Designing a nanobody against the cyanophage baseplate Pam3 plug gp18 domain-containing protein from Bacillales

Target sequence: MGRVIEIKKNMIPYRFEIVLCSELFSFLVDYNAVSDSFSVDLYKDQELIVSGEQLVYGSPLFADFSDTRLPSVDLIPCDEANNETVVTWSNLSESVFLFVVEKDGAL

Starting nanobody, numbered sequentially like the target: EVQLVESGGGLVQAGGSLRLSCVASGIIIGNNLMAWYRQPPGNERDWVATIVLDLPNYADSVKGRFTVSRDNAKNTLYLQMNSLEPEDTATYYCWDFKENIWGQGTLVTVSS

Co-folded model of the target and the binder:
Amino acid sequence: MGRVIEIKKNMIPYRFEIVLCSELFSFLVDYNAVSDSFSVDLYKDQELIVSGEQLVYGSPLFADFSDTRLPSVDLIPCDEANNETVVTWSNLSESVFLFVVEKDGAL
Amino acid sequence: EVQLVESGGGLVQAGGSLRLSCVASGIIIGNNLMAWYRQPPGNERDWVATIVLDLPNYADSVKGRFTVSRDNAKNTLYLQMNSLEPEDTATYYCWDFKENIWGQGTLVTVSS
């Protein structure tokens, strides 16, 4: 499988930067203990693009937004060993990771 | 060799229904995370739906109209598409996460 984005859950809430599609993005990661769920805010050029996007197992981040500033890859939380079905505190960065999926293979 | 082969595409009038199939060979799809993507003419592939075990997730644009399912006895992933709109016109691709492989696609054309 390809590139993995590691989320350092013990540092939450925190911000980190990453290059995707040759462009620099900033993620602010947060955790809701009541729902046992993670969220990200996405920034580009210090501008907030998406707020409160939840990490949902098997679903690409930002899939329902049509902002041209979004990265052209899919970011999918999943378990390479195929043993998980949800993203939780206990499994994030243990078995569940955020995978970068390129979408141009069939062309 | 691991292969995914889509079928079931065709021409349908708006409001109609189609059922797509993705037959896997060389792997047992079992509980695997699998997805449907679509590529409208002249555009990039867009995510449509994901399933892991029996837990589906959908893009907002297809929620309530499309249903992803699988039949492990036939090693096949399905996409039931109802209330089709011209905007659903695309080549539909099946994707397996673990092997990172794509099928060759099946064309769906929705006419008004």

All structures and binding outcomes here come from computation, and none has been measured.

Step 1. Problem: How does L33F+F97S, in CDR1 and CDR3, compare with the starting binder? Solution: It underperforms in silico. Binder Leu33 only grazes the target, whereas Phe33 rests on target Ile76 and Cys78. However, Ser97 keeps none of Phe97's contacts with target Met1, Cys78, Glu80 and Phe99. A small polar side chain probably cannot cover this largely hydrophobic patch.

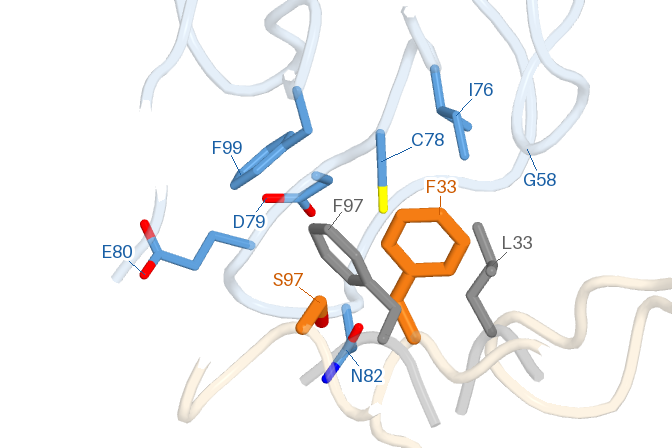
L33F+F97S near target Ile76, Cys78 and Phe99, with old side chains gray, new ones orange and target residues blue. Only one of the repeated predictions is pictured each time, with dashes for its possible hydrogen bonds; some don't hold up in repeat predictions, and the text doesn't count them.

Step 2. Problem: What happens with L33I+L53I, in CDR1 and CDR2? Solution: The variant is far less likely to bind, by the model. Binder Ile33 settles against target Tyr57 and Cys78, but Ile53 almost loses Leu53's contact with target Thr85, and binder Asn32 loses its hydrogen bond to target Asn82. Isoleucine branches closer to the backbone than leucine, which may fit one or both sites poorly.

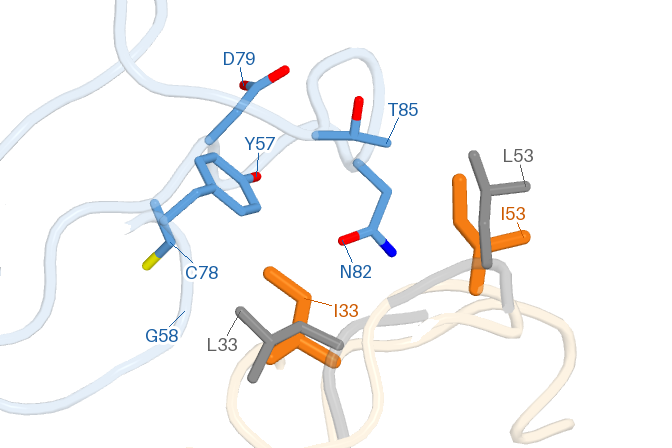
L33I+L53I beside target Tyr57, Cys78, Asn82 and Thr85.

Step 3. Problem: How does N57Q+N100Y, in CDR2 and CDR3, fare? Solution: In silico, it underperforms the starting binder. The longer Gln57 lies against target Ser59, which Asn57 only brushes. Binder Tyr100, at a previously unengaged position, meets target Gly2 and hydrogen-bonds to the backbone of target Val100. Meanwhile, binder Trp95 leaves target Ile76 and binder Phe97 leaves target Glu80, so the new contacts may come at the expense of existing packing.

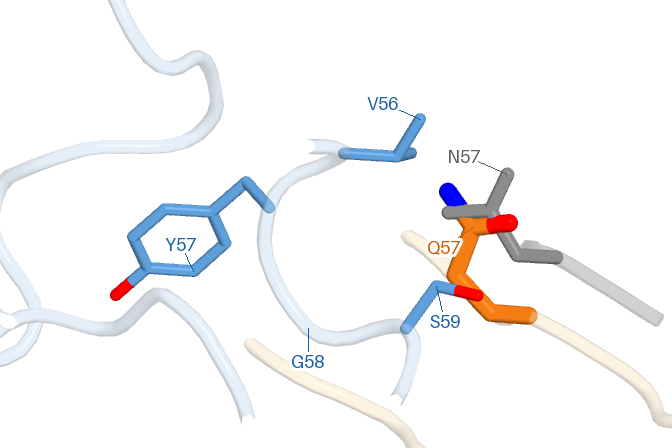
N57Q beside target Val56, Tyr57, Gly58 and Ser59.

Step 4. Problem: What does T50S+N100D, in CDR2 and CDR3, do? Solution: This pair outperforms the starting binder in silico and is carried forward. Binder Ser50 keeps Thr50's hydrogen bond to the backbone of target Gly58 but, lacking the methyl group, no longer packs there. Binder Asp100 just brushes target Met1, and framework Arg45 gains a backbone hydrogen bond to target Lys103. These modest changes do not show which substitution helps.

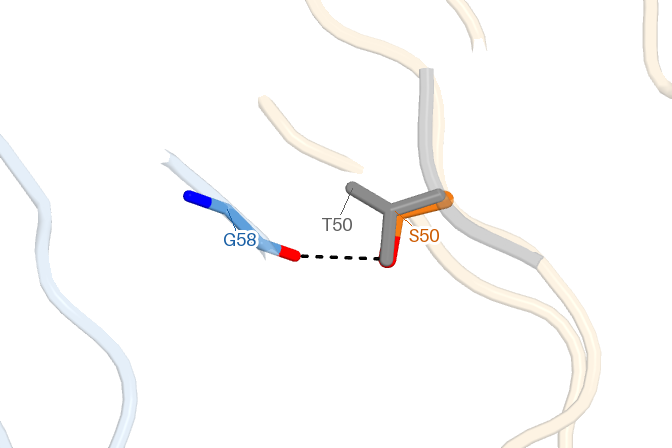
T50S next to target Gly58.

Step 5. Problem: What follows from W95A+F97W, both in CDR3? Solution: By the model, binding is much less likely than for the best design so far. Binder Ala95 gives up Trp95's packing on target Ile76 and Val101. The new Trp97 covers those residues, along with target Gly58 and Pro60, but abandons Phe97's patch. One large ring apparently cannot do the work of two.

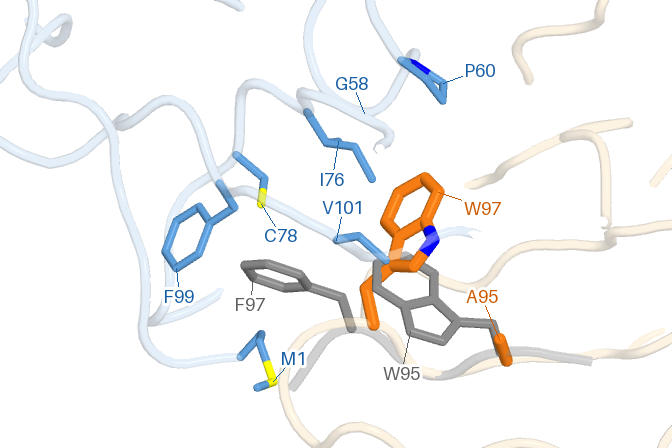
W95A+F97W among target Met1, Ile76, Cys78, Phe99 and Val101.

Step 6. Problem: How does the binder respond to L33P+L53Q, in CDR1 and CDR2? Solution: It underperforms by a wide margin in silico. In the best design so far, Leu33 lies against target Gly58 and Cys78, and Leu53 against target Thr85. The variant has no reliable predicted placement, so its contacts cannot explain the result. Proline restricts the backbone and lacks an amide hydrogen, which could disturb CDR1.

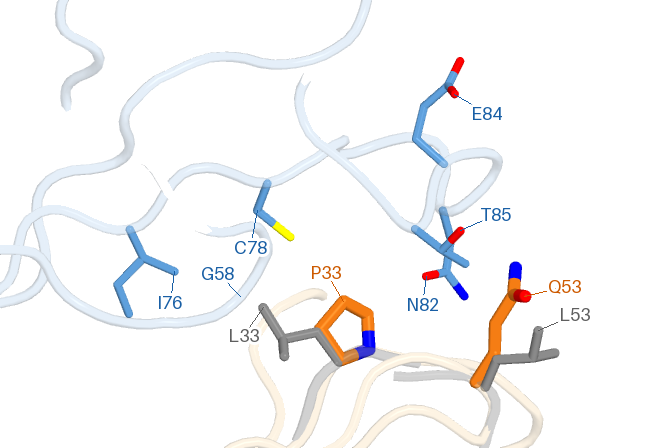
L33P+L53Q near target Gly58, Cys78, Asn82 and Thr85.

Step 7. Problem: What is the effect of L33W+F97Y, in CDR1 and CDR3? Solution: The model makes this variant far less likely to bind. Binder Leu33 and Phe97 both touch target Cys78, so enlarging them together could crowd that spot. This remains a guess, because the model finds no convincing arrangement for the new complex.

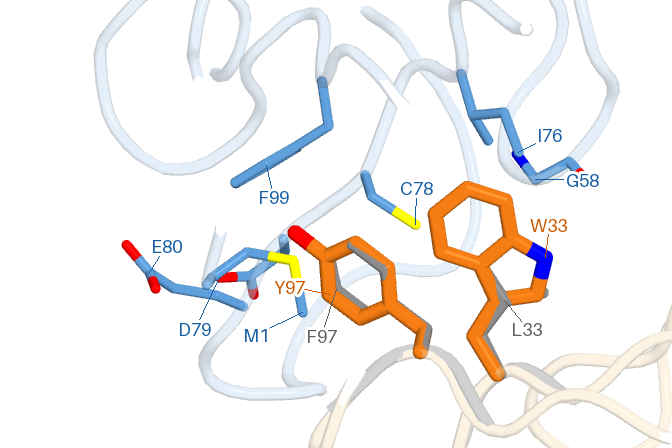
L33W+F97Y laid onto the earlier design's pose, near target Gly58, Cys78 and Phe99.

Step 8. Problem: Where does L55N+F97D, in CDR2 and CDR3, leave the design? Solution: It greatly underperforms in silico. Binder Leu55, which rests on target Thr85, becomes polar, and the Phe97 ring becomes a carboxylate. No dependable pose emerges, but lost hydrophobic packing and repulsion from target Glu80 are both plausible causes.

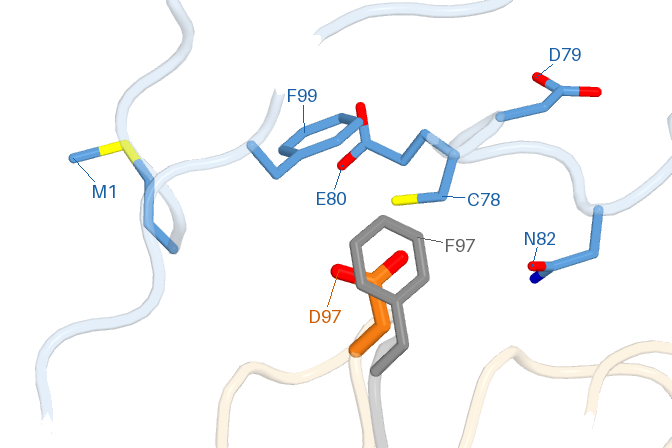
F97D near target Met1, Cys78, Asp79, Glu80 and Phe99.

Step 9. Problem: What comes of N32A+A59R, in CDR1 and CDR2? Solution: The result is more likely to bind, by the model, and becomes the best design so far. Binder Ala32 gives up Asn32's hydrogen bond to target Asn82. Where Ala59 only grazes target Asp64, the long Arg59 donates a hydrogen bond to the backbone of target Ala63. Positive charge may also suit the area near Asp64, though neither substitution is tested alone.

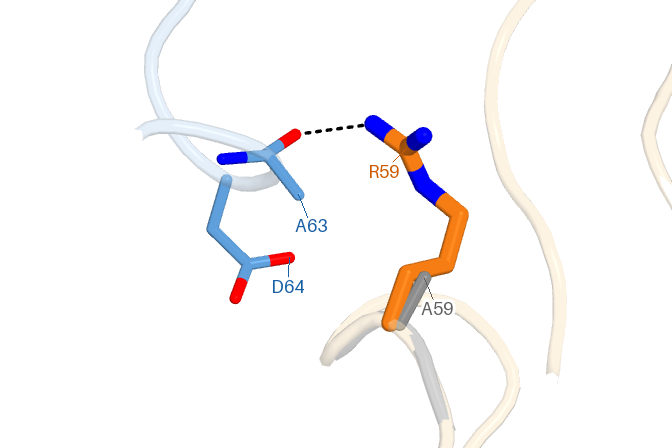
A59R beside target Ala63 and Asp64.

Step 10. Problem: How does L55T+W95F, in CDR2 and CDR3, perform? Solution: In silico, it falls far below the best design so far. Binder Thr55 scarcely reaches target Thr85, on which Leu55 rests. Phe95 keeps Trp95's contact with target Val101 but loses Ile76, and framework Tyr37 and Arg45 both let go of target Lys103. The smaller side chains probably leave the interface underfilled.

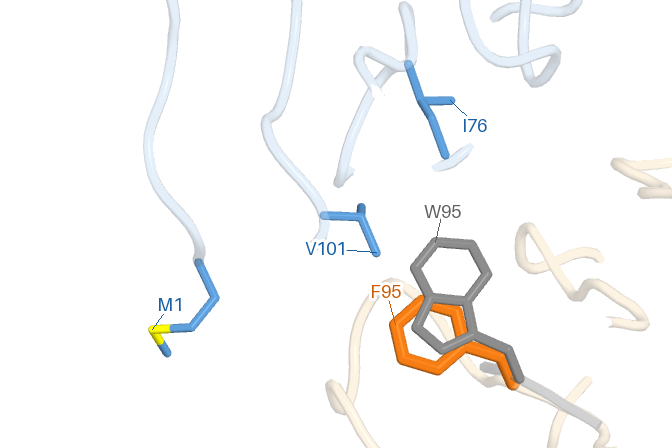
W95F near target Met1, Ile76 and Val101.

Step 11. Problem: What does A32V+V52I, in CDR1 and CDR2, produce? Solution: It performs about the same in silico and is not kept. Binder Val32, like Ala32, only skims target Asn82. Ile52 retains Val52's contact with target Tyr57 and extends to target Thr85. There seems to be room for a little more bulk here, with no clear reward.

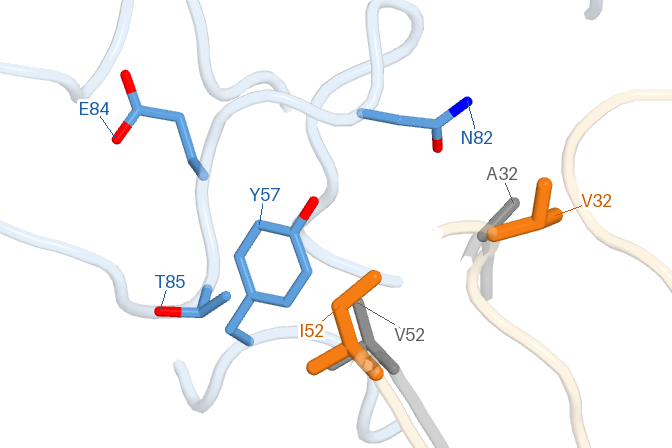
A32V+V52I near target Tyr57, Asn82 and Thr85.

Step 12. Problem: How does S50T+F97Y, in CDR2 and CDR3, compare? Solution: Binding becomes much less likely, by the model. Binder Thr50 keeps the hydrogen bond to target Gly58 and restores the original packing there. Tyr97 holds only target Phe99, losing Phe97's contacts with target Met1, Cys78 and Glu80. Its hydroxyl may be hard to accommodate, although undoing T50S could also contribute.

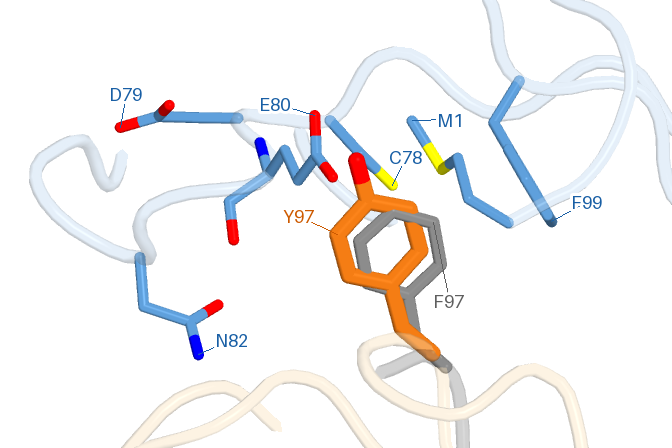
F97Y beside target Met1, Cys78, Glu80 and Phe99.

Step 13. Problem: What happens with L53K+P56I, both in CDR2? Solution: The variant outperforms the best design so far in silico and replaces it. Binder Lys53 keeps Leu53's contact with target Thr85, lies along target Asn83 and hydrogen-bonds to its backbone. A long chain with a charged tip plausibly suits this polar, acidic loop. Binder Leu33 and Val52 also gain contacts with target Asn82. Neither Pro56 nor Ile56 steadily touches the target, but removing proline could help CDR2 adjust, so the credit cannot be assigned.

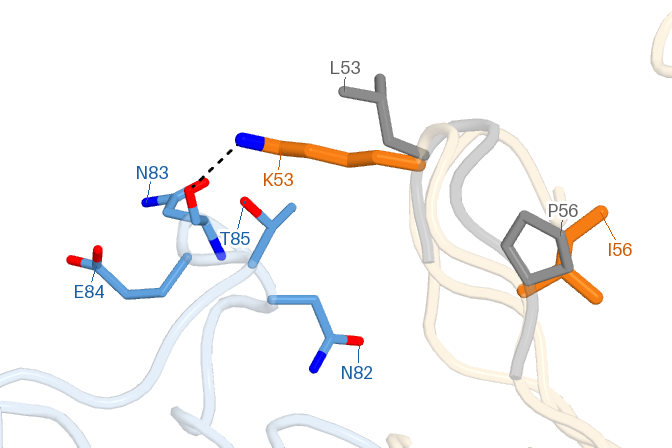
L53K+P56I near target Asn82, Asn83, Glu84 and Thr85.

Step 14. Problem: What is the result of R59V+F97V, in CDR2 and CDR3? Solution: It underperforms heavily in silico. Binder Val59 trades Arg59's hydrogen bond for packing on target Ala63 and Asp64. Phe97 spans target Met1, Cys78, Glu80, Asn82 and Phe99, whereas Val97 reaches only Met1. Valine is hydrophobic but probably too short for this patch.

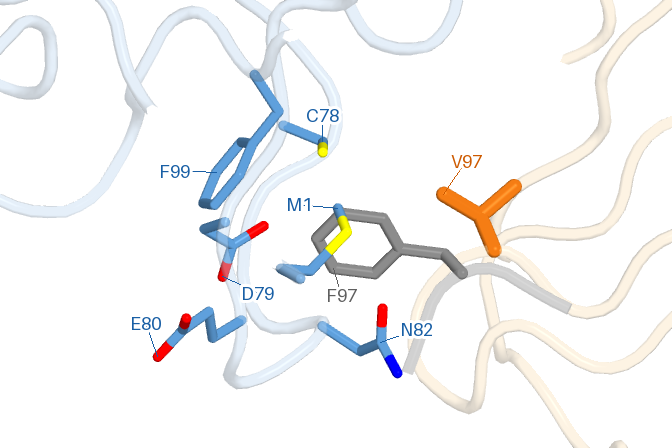
F97V near target Met1, Cys78, Glu80, Asn82 and Phe99.

Step 15. Problem: How does S50G+R59G, both in CDR2, fare? Solution: By the model, it is about as likely to bind, and the best design so far stays. The glycines lose the binder's hydrogen bonds to the backbones of target Gly58 and Ala63, while binder Asn57 switches from packing on target Ser59 to hydrogen-bonding with it. The lost bonds appear dispensable, which cautions against crediting the earlier gains to them.

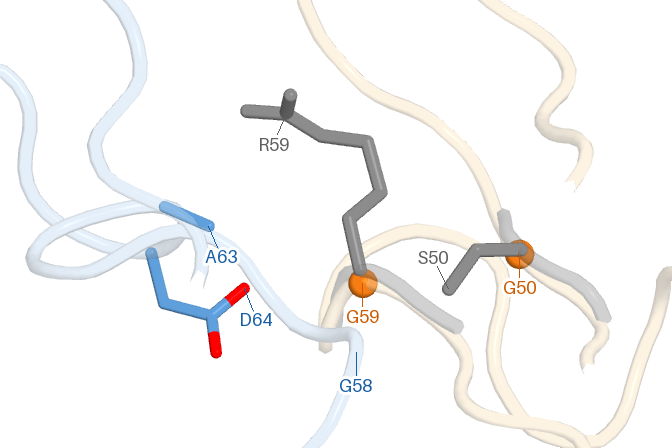
S50G+R59G near target Gly58, Ala63 and Asp64.

Step 16. Problem: What does R59K+F97L, in CDR2 and CDR3, do? Solution: This pair underperforms in silico and is set aside. Binder Lys59 preserves Arg59's hydrogen bond to target Ala63. Leu97 keeps target Cys78 and Phe99 but loses Phe97's other partners, and neighboring binder Lys98 leaves target Ala81 and Asn82. Leucine seems only a partial replacement for the broad, flat ring.

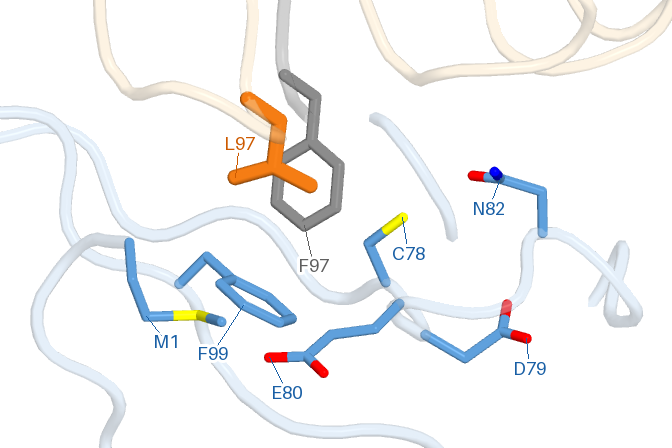
F97L among target Met1, Cys78, Glu80, Asn82 and Phe99.

The best design overall comes from step 13 and carries N32A+T50S+L53K+P56I+A59R+N100D. It has a confidently predicted interface and far outperforms the starting binder in silico.

Final sequence: EVQLVESGGGLVQAGGSLRLSCVASGIIIGNALMAWYRQPPGNERDWVASIVKDLINYRDSVKGRFTVSRDNAKNTLYLQMNSLEPEDTATYYCWDFKEDIWGQGTLVTVSS

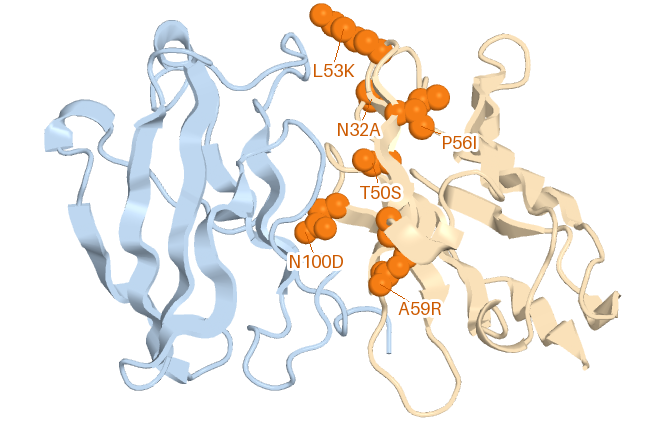
The whole final complex, with the target pale blue, the binder pale orange and side chains that differ from the start shown as orange spheres.

The predictions favor two aromatic residues in the binder's CDR3: Phe97 over the patch around target Met1, Cys78 and Phe99, and Trp95 on target Ile76 and Val101. They also favor keeping binder Leu33 against target Cys78, and Leu55 against target Tyr57 and Thr85. Every variant that changes one of these four underperforms in silico, though always with a second substitution present. Framework Tyr37, at target Asp74 and Lys103, and Trp47, on target Ser59, Pro60 and Ala63, add contacts but are never varied.

Around this core, the predictions favor a long hydrogen-bond donor such as Lys53, introduced together with Ile56, facing target Asn83. Binder position 52 accepts valine or isoleucine, position 32 alanine or valine, and positions 50 and 59 even tolerate glycine. By the model, the changes to avoid are shrinking Trp95 or Leu55, replacing Leu33, and making Phe97 smaller, larger or more polar.